Designing a minibinder against a CBS domain-containing protein

A tyrosine stands out from a helix of this CBS domain-containing protein, with lysines and an arginine for neighbours. Beside that helix, the site continues across loops bearing both nonpolar and charged side chains.

The target sequence is: MPNVNVREMKAADLMRKGVETIASGATAADALRKMRQAKVSSLIVDRRNKDDAYGLLTKADIVTKVIEAGPKRRNLSGTKVFQIMSKPLITVPPGLAAKYCIRVMKKAGVSRVPVFDGKQIVGILSVSDIFNRS

The starting minibinder, 81 residues long, is: MKEYYDADKVIEELKEFLEKNPDKFNRQQKQSLIRVLKIAQSNKTEDGKKYVDGDDLKDILDQILKSSEELRKYMFKKLFK

Folding the sequences together gives this model.
């Protein structure tokens, strides 16, 4: 392959296609189970309706907000995803160049961003995906 | 020769269009457009005002507004006379 300028490659070209989702009313235990079964470290939290925004739940969220908090304050089966998720979800469009996606991730303090085509989330772009192509 | 644009005006023009066209964009689209534009543009500050690099701005607007030619034309007309 000729030299590829990864900075100008688009989010859609670099992303991992497909996403794993979870309902906002599911439990943290459900979320962990799904993460293990699907071999992912994050889940997209579905919108309740079209007037709502997507959320993001990571293993780190569960560790810091449920496990670290201790069973007297929270437990996995008694904690709902909406109580610990990040919302609204920052996303990038499929046509945004990697250089801007990196800028977005850096300034937002995140290592990955979902790719949203205006109708649905079609993939997740990570710093690792961009790095592995550079 | 780099041109610089008022970063707040850029965001205000986008917000104005989105508010006047509430049925054309869902909540996730509106929040993503505003936040991506706000974060991705390169800024400098002079005399307490924020400015964005015009080359970056045009490039970002082309890429984030590709699916809405009407909004793209509006933003380019308002910002780049």
């Amino acid at each position: 392959m000729p030299n590829v300028n990864v900075r100008e490659m688009k989010a859609a070209d670099l992303m991992r296609k497909g996403v794993e989702t979870i309902a906002s009313g599911a439990t943290a235990a459900d979320a962990l189970r799904k993460m293990r079964q699907a071999k992912v470290s994050s889940l997209i939290v579905d919108r309740r309706n079209k007037d709502d925004a997507y959320g993001l739940l990571t293993k780190a969220d569960i560790v810091t907000k449920v496990i670290e908090a201790g069973p007297k304050r929270r437990n996995l089966s008694g904690t709902k995803v909406f109580q610990i998720m990040s919302k609204p979800l920052i996303t990038v469009p499929p046509g945004l160049a990697a250089k801007y996606c990196i800028r977005v991730m850096k300034k937002a303090g995140v290592s990955r961003v979902p790719v949203f085509d205006g109708k649905q989330i079609v993939g997740i772009l990570s710093v690792s995906d961009i790095f592995n192509r550079s | 020769m780099k041109e610089y644009y008022d970063a707040d005006k850029v965001i205000e023009e986008l917000k104005e269009f989105l508010e006047k066209n509430p049925d054309k964009f869902n909540r996730q689209q509106k929040q993503s457009l505003i936040r991506v534009l706000k974060i991705a543009q390169s800024n400098k500050t002079e005399d307490g005002k924020k400015y964005v690099d015009g080359d970056d701005l045009k490039d970002i607007l082309d890429q984030i507004l590709k699916s809405s030619e009407e909004l793209r034309k509006y933003m380019f007309k308002k910002l780049f006379k």

Every structure and effect described here is computed rather than measured. Each variant adds one mutation to the current lead, the best design so far, and is compared with it. Mutations are always in the binder, which meets the target mainly through its second and third helices.

1. Q: Q63, in helix 3, rests against the target's L96 and Y100 and hydrogen-bonds to the backbone of A97. Could you say whether Q63->R is predicted to favour binding? A: No, it is strongly unfavourable, and the variant has no reliable placement on the target. The spot may suit glutamine's compact amide better than a larger side chain.

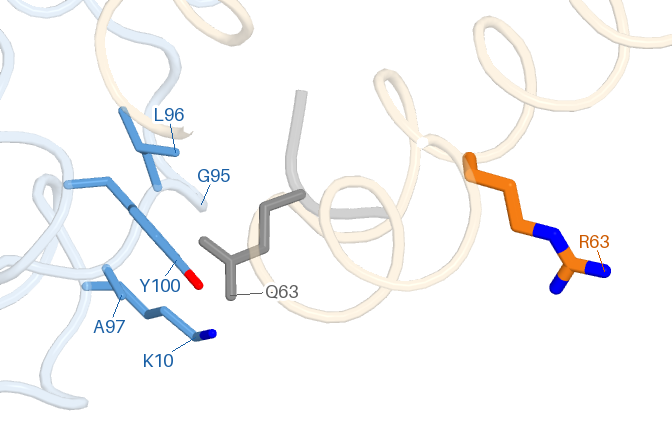
Q63->R laid onto the earlier pose near target L96, A97 and Y100, with the old side chain gray, the new one orange and target residues blue. In every panel, a dashed line is a polar contact in that particular model; a bond that most other predictions lack is treated as absent in the text.

2. Q: D59, also in helix 3, forms a salt bridge with the target's K99 and leans on and hydrogen-bonds to Y100, though it lies near the like-charged E8. What is the predicted outcome of D59->G? A: Greatly impaired binding, with no dependable pose. Glycine gives up all those side-chain contacts and may loosen the helix, which probably outweighs any relief from repulsion.

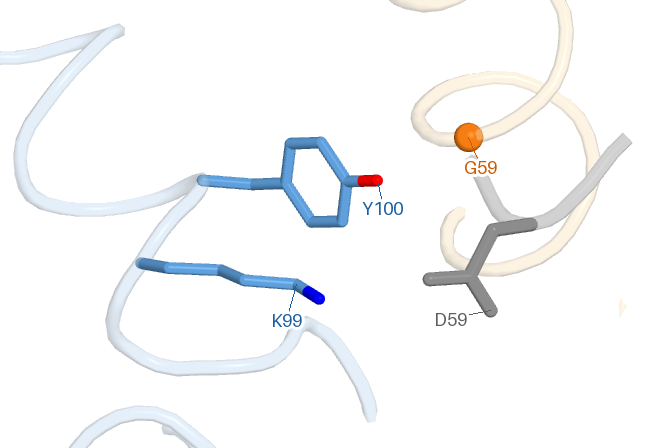
D59->G beside target K99 and Y100.

3. Q: I39, in helix 2, touches the target's V104 and K107, and its backbone hydrogen-bonds to K107. Is predicted binding diminished in the I39->L variant? A: No, it is enhanced, and this variant becomes the current lead. Leucine touches the same residues, without the backbone hydrogen bond. The contacts do not explain the gain, though leucine generally sits more comfortably in a helix.

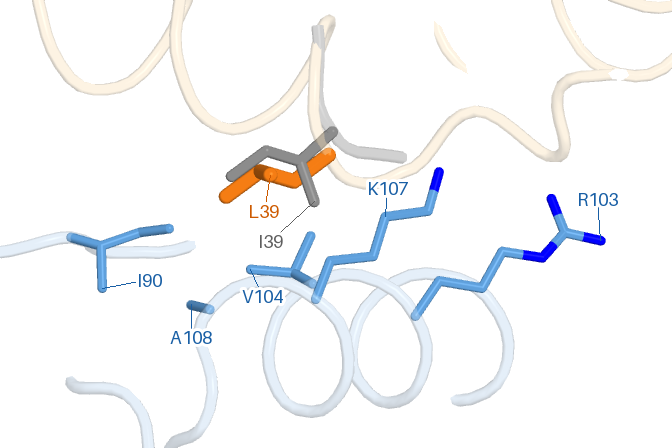
I39->L beside target V104 and K107.

4. Q: I60, in helix 3, lies against the target's Y100. Is I60->A expected to be a favourable change? A: No, it is very unfavourable, and the binder's position becomes uncertain. Alanine is probably too short to cover the tyrosine ring as a larger nonpolar side chain does.

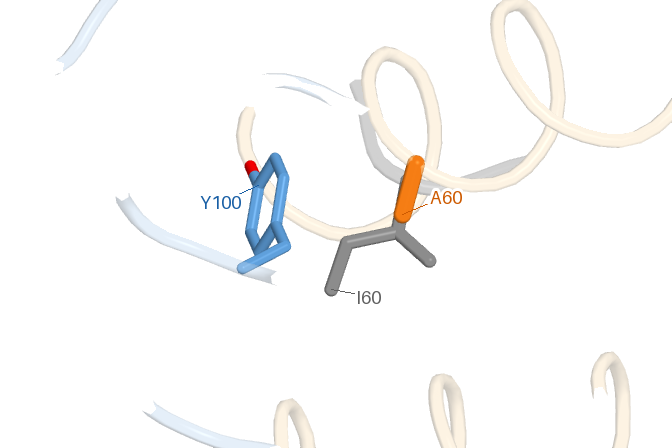
I60->A beside target Y100.

5. Q: D56, in helix 3, forms a salt bridge with the target's R103. How would you characterise the predicted outcome of D56->R? A: Severely impaired binding, without a trustworthy pose. Reversing the charge puts a positive group opposite R103 and near K99, presumably turning attraction into repulsion.

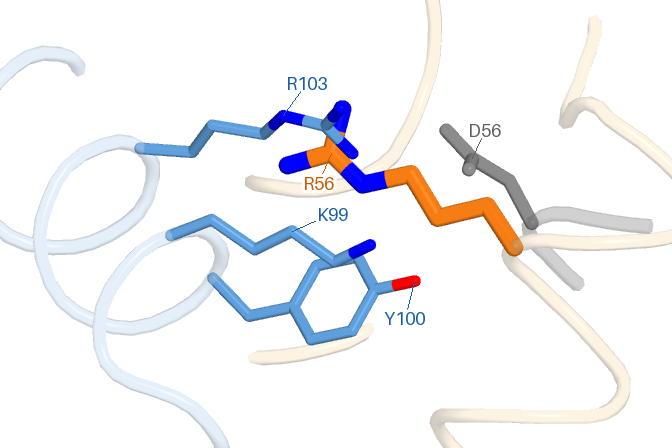
D56->R laid onto the earlier pose near target K99, Y100 and R103.

6. Q: The current lead's L39 sits against the target's V104 and K107. Does L39->F diminish predicted binding? A: No, it stays about the same, and leucine is kept. The ring retains those neighbours and also reaches I90 and A108, while the binder's Q29 gains a hydrogen bond to the backbone of G118. The patch seems to have room for a larger hydrophobic group without rewarding it.

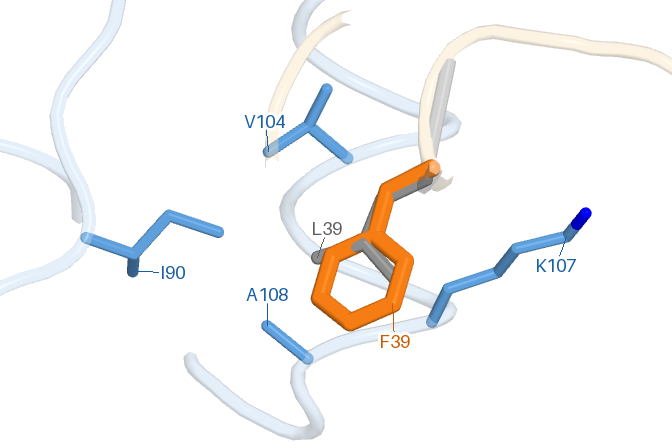
L39->F among target I90, V104, K107 and A108.

7. Q: S32, in helix 2, hydrogen-bonds to the target's T91. Would S32->Y be favourable for predicted binding? A: No, it is highly unfavourable, and no convincing arrangement of the complex emerges. A broad, rigid ring may be unable to fit against the loop that carries T91.

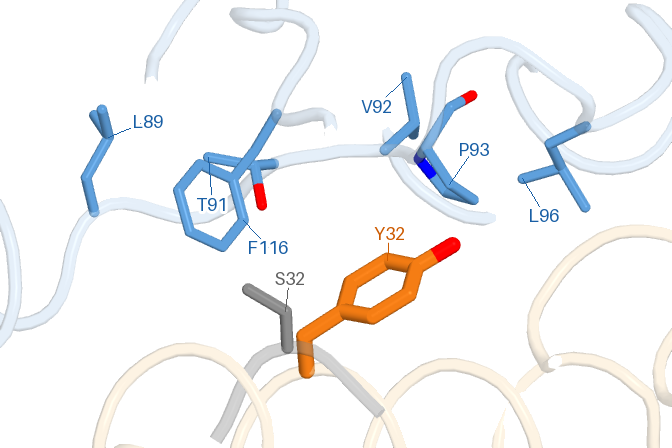
S32->Y near target T91, V92 and P93.

8. Q: E13, in helix 1, has no lasting contact with the target. What outcome is predicted for E13->A? A: Essentially unchanged binding, so the mutation is not carried forward. Alanine is also out of contact, and the binder's R27 stops touching the target's A53. This position is probably too far from the interface to matter much.

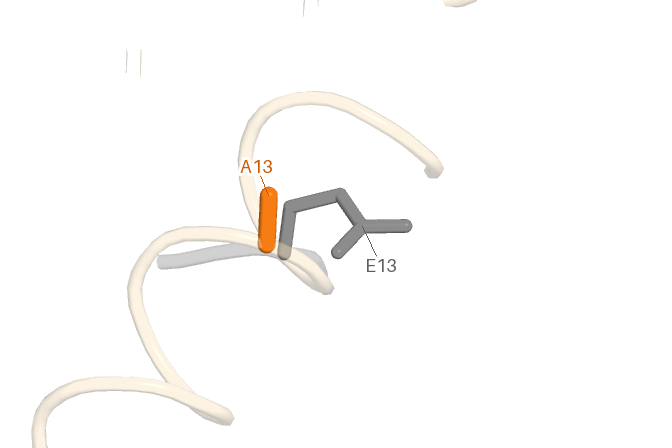
E13->A, with no target residue close enough to draw.

9. Q: Q28, in helix 2, hydrogen-bonds to the backbones of the target's Y54 and L89 and nestles against Y54 and F116. Is predicted binding diminished by Q28->H? A: Yes, sharply, and the pose is no longer well defined. Glutamine's amide can donate and accept hydrogen bonds at the end of a flexible arm, and histidine probably cannot reproduce that geometry.

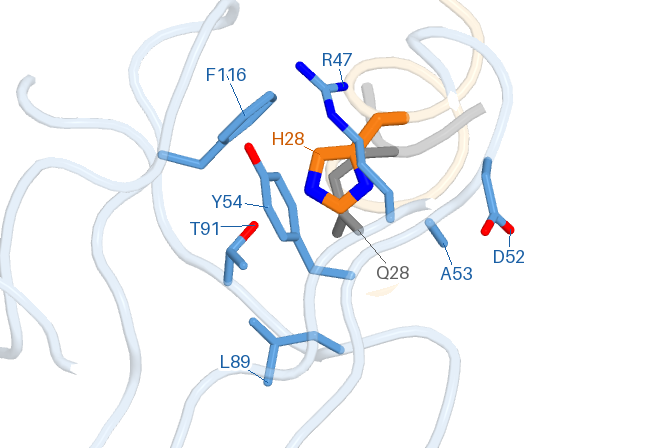
Q28->H near target Y54, L89 and F116.

10. Q: R27, in helix 2, lies along the target's D51, D52 and A53, forming a salt bridge with D52. Could you say whether R27->T is predicted to help? A: It is neutral, and arginine stays. Threonine still touches D51 and D52, hydrogen-bonds to the backbone of D51, and pairs its own backbone with that of K50. These bonds may make up for the lost salt bridge.

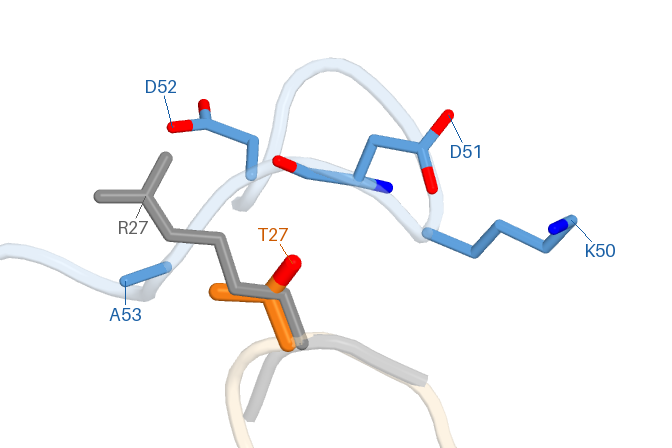
R27->T beside target K50, D51, D52 and A53.

11. Q: L39 contacts the target's V104 and the side chain of K107. How would you describe the predicted outcome of L39->H? A: Greatly impaired binding. Histidine turns up at a different patch, touching the target's I67, G70 and P71 and hydrogen-bonding to the backbone of I67. The binder's R27 loses contact with D51, and its R35 with I90. Since phenylalanine is tolerated here, polarity is a likelier problem than ring size.

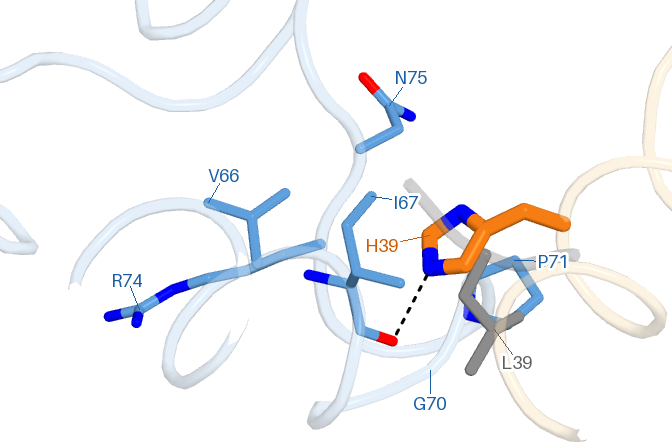
L39->H near target I67, G70 and P71, with the old binder laid onto the new pose.

12. Q: S32 offers only its hydrogen bond to the target's T91. Is predicted binding diminished in the S32->E variant? A: No, it is enhanced, and this variant becomes the current lead. Glutamate keeps a hydrogen bond to T91, adds one to the backbone of V92, and lies along T91, V92 and P93. Elsewhere, the binder's N26 and R27 pick up contacts with the target's K50, and Q28 bonds to T91. A slim, flexible side chain with a polar tip seems to follow this loop where tyrosine cannot.

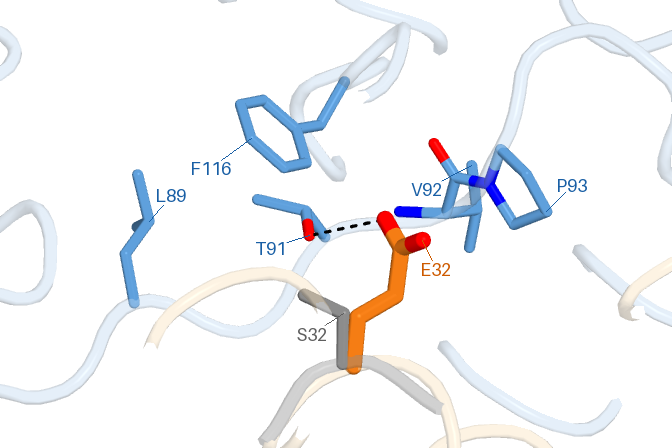
S32->E beside target T91, V92 and P93.

13. Q: N26, in the loop before helix 2, touches the target's K50 and hydrogen-bonds to the backbone of G118. Is N26->S predicted to be favourable? A: It is neither favourable nor harmful, and asparagine remains. Serine keeps the K50 contact but loses the bond to G118, which suggests that this bond contributes little.

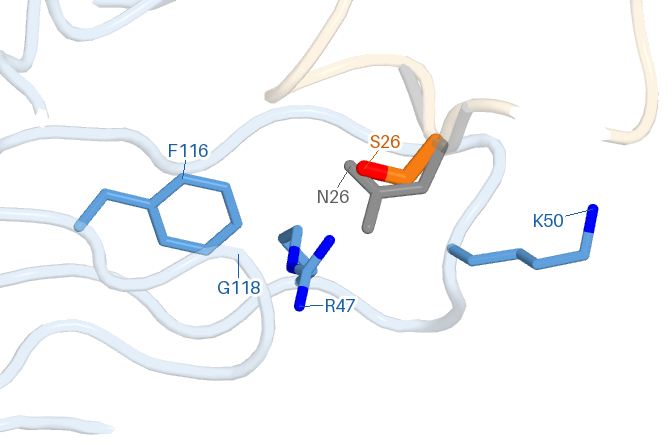
N26->S near target K50 and G118.

14. Q: S42, in the loop after helix 2, only grazes the target's R103. What is the computed outcome of S42->Q? A: Binding is about unchanged, and the current lead stands. Glutamine reaches R103, resting against it and forming a hydrogen bond. At an exposed edge, such a bond may do little more than replace one with water.

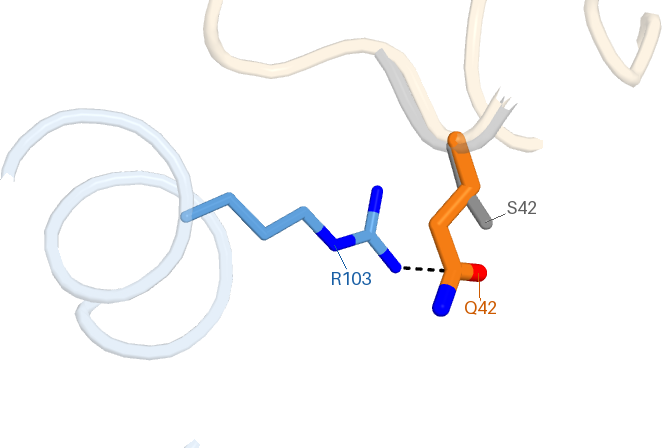
S42->Q beside target R103.

15. Q: D56 pairs its negative charge with the target's R103. Does D56->E diminish predicted binding? A: No, it is much the same, and aspartate is retained. Glutamate preserves the salt bridge and also touches Y100. Taken with the arginine variant, this suggests that charge matters more here than exact length.

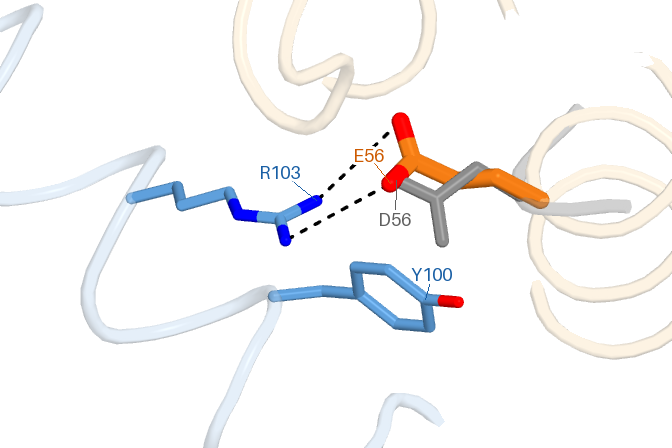
D56->E beside target Y100 and R103.

16. Q: Q63 sits between the target's L96 and Y100, bonded to the backbone of A97. Could you say whether Q63->Y is expected to favour binding? A: No, it is strongly unfavourable. Tyrosine touches the target's K10, G95 and L96 but loses Y100 and the A97 bond, and the binder's D59 loses its salt bridge with K99. As with arginine, a larger side chain seems unable to take the amide's place.

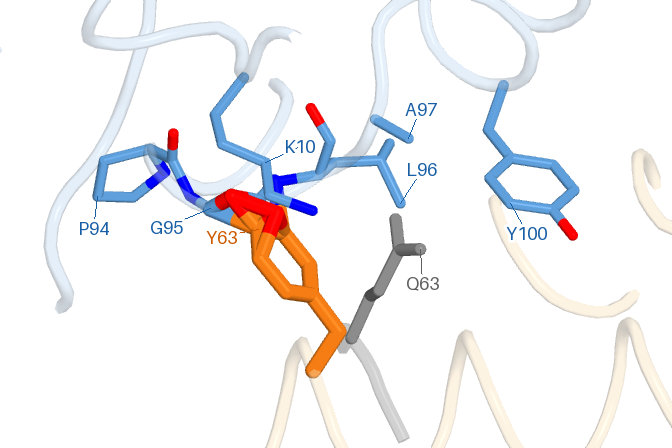
Q63->Y among target K10, G95, L96, A97 and Y100.

17. Q: In the current lead, Q28 hydrogen-bonds to the target's T91 and the backbones of Y54 and L89, and touches Y54 and F116. How would you characterise the predicted outcome of Q28->L? A: Severely impaired binding. Leucine lies against R47, A53, Y54 and F116 but makes none of those bonds. The binder's N26 and R27 also lose contacts with K50, and R27 no longer rests on D52. With histidine faring badly too, the amide's particular bonding pattern appears to be what counts.

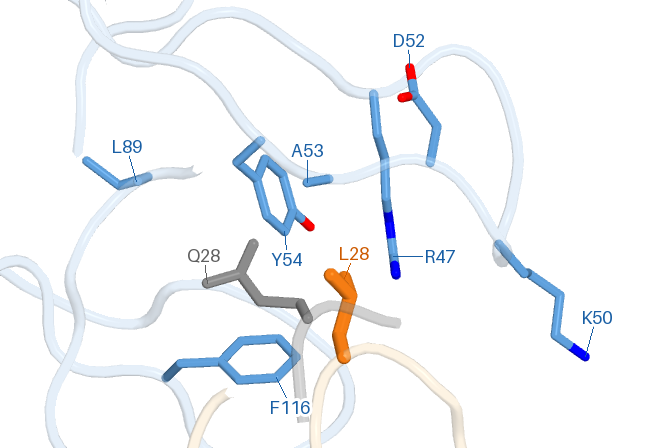
Q28->L near target R47, A53, Y54, L89 and F116.

18. Q: I60 provides a nonpolar surface for the target's Y100. Is predicted binding diminished by I60->L? A: No, it is roughly level, and isoleucine stays. Leucine still meets Y100, although the binder's Q63 slips away from L96. Set beside the alanine variant, this suggests that hydrophobic bulk matters more than branching.

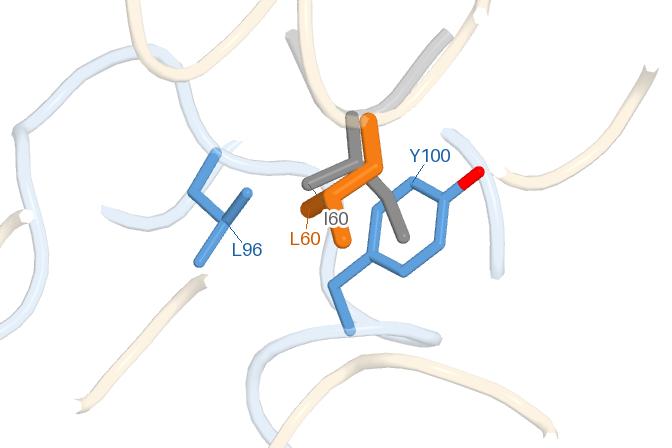
I60->L near target L96 and Y100.

19. Q: R35, in helix 2, lies against the target's I90. Is R35->Q a favourable change for predicted binding? A: It is neutral, and the mutation is not adopted. The shorter glutamine only brushes I90, so close contact there seems to add little.

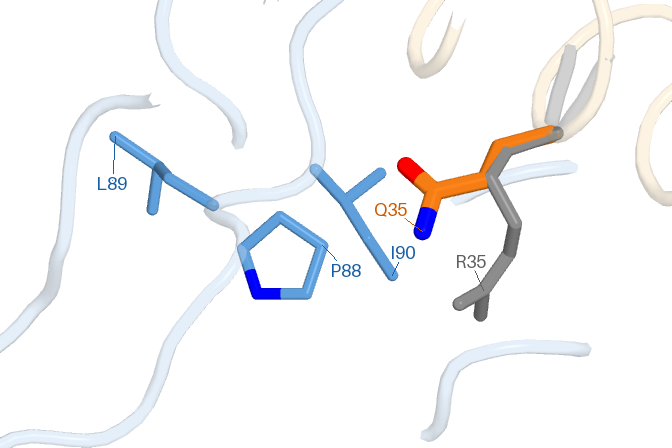
R35->Q near target P88, L89 and I90.

The best design overall carries I39->L and S32->E. It is predicted to bind far better than the starting design, with a confidently modelled interface.

Its sequence is: MKEYYDADKVIEELKEFLEKNPDKFNRQQKQELIRVLKLAQSNKTEDGKKYVDGDDLKDILDQILKSSEELRKYMFKKLFK

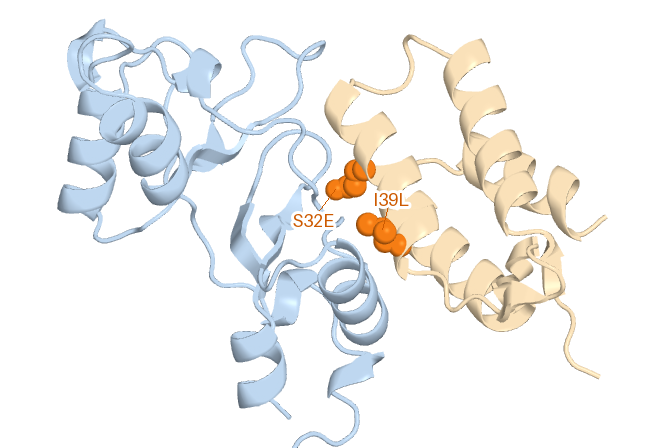
The final complex, with the target pale blue, the binder pale orange and the side chains that differ from the start shown as orange spheres.

What does this target want from a binder? Around the target's Y100, the predictions favour an acidic residue at binder position 56 facing R103, aspartate at 59 to engage K99 and Y100, and isoleucine or leucine at 60 against the ring. Glutamine is preferred at 63, where it reaches the backbone of A97.

Along the binder's second helix, they favour glutamine at 28 to bond with the backbones of the target's Y54 and L89, and glutamate at 32 to follow the loop from T91 to P93. Position 39 does best with a hydrophobic side chain against V104 and K107, either leucine or phenylalanine. Binder positions 13, 26, 27, 35 and 42 each tolerate the one substitution tried.

The predictions disfavour a positive charge at 56, cutting back the side chains at 59 or 60, tyrosine at 32, histidine at 39, and either of the replacements tried for each of Q28 and Q63. Extra contacts alone do not ensure better predicted binding: this site appears to reward side chains that match its shape, its charges and its exposed backbone.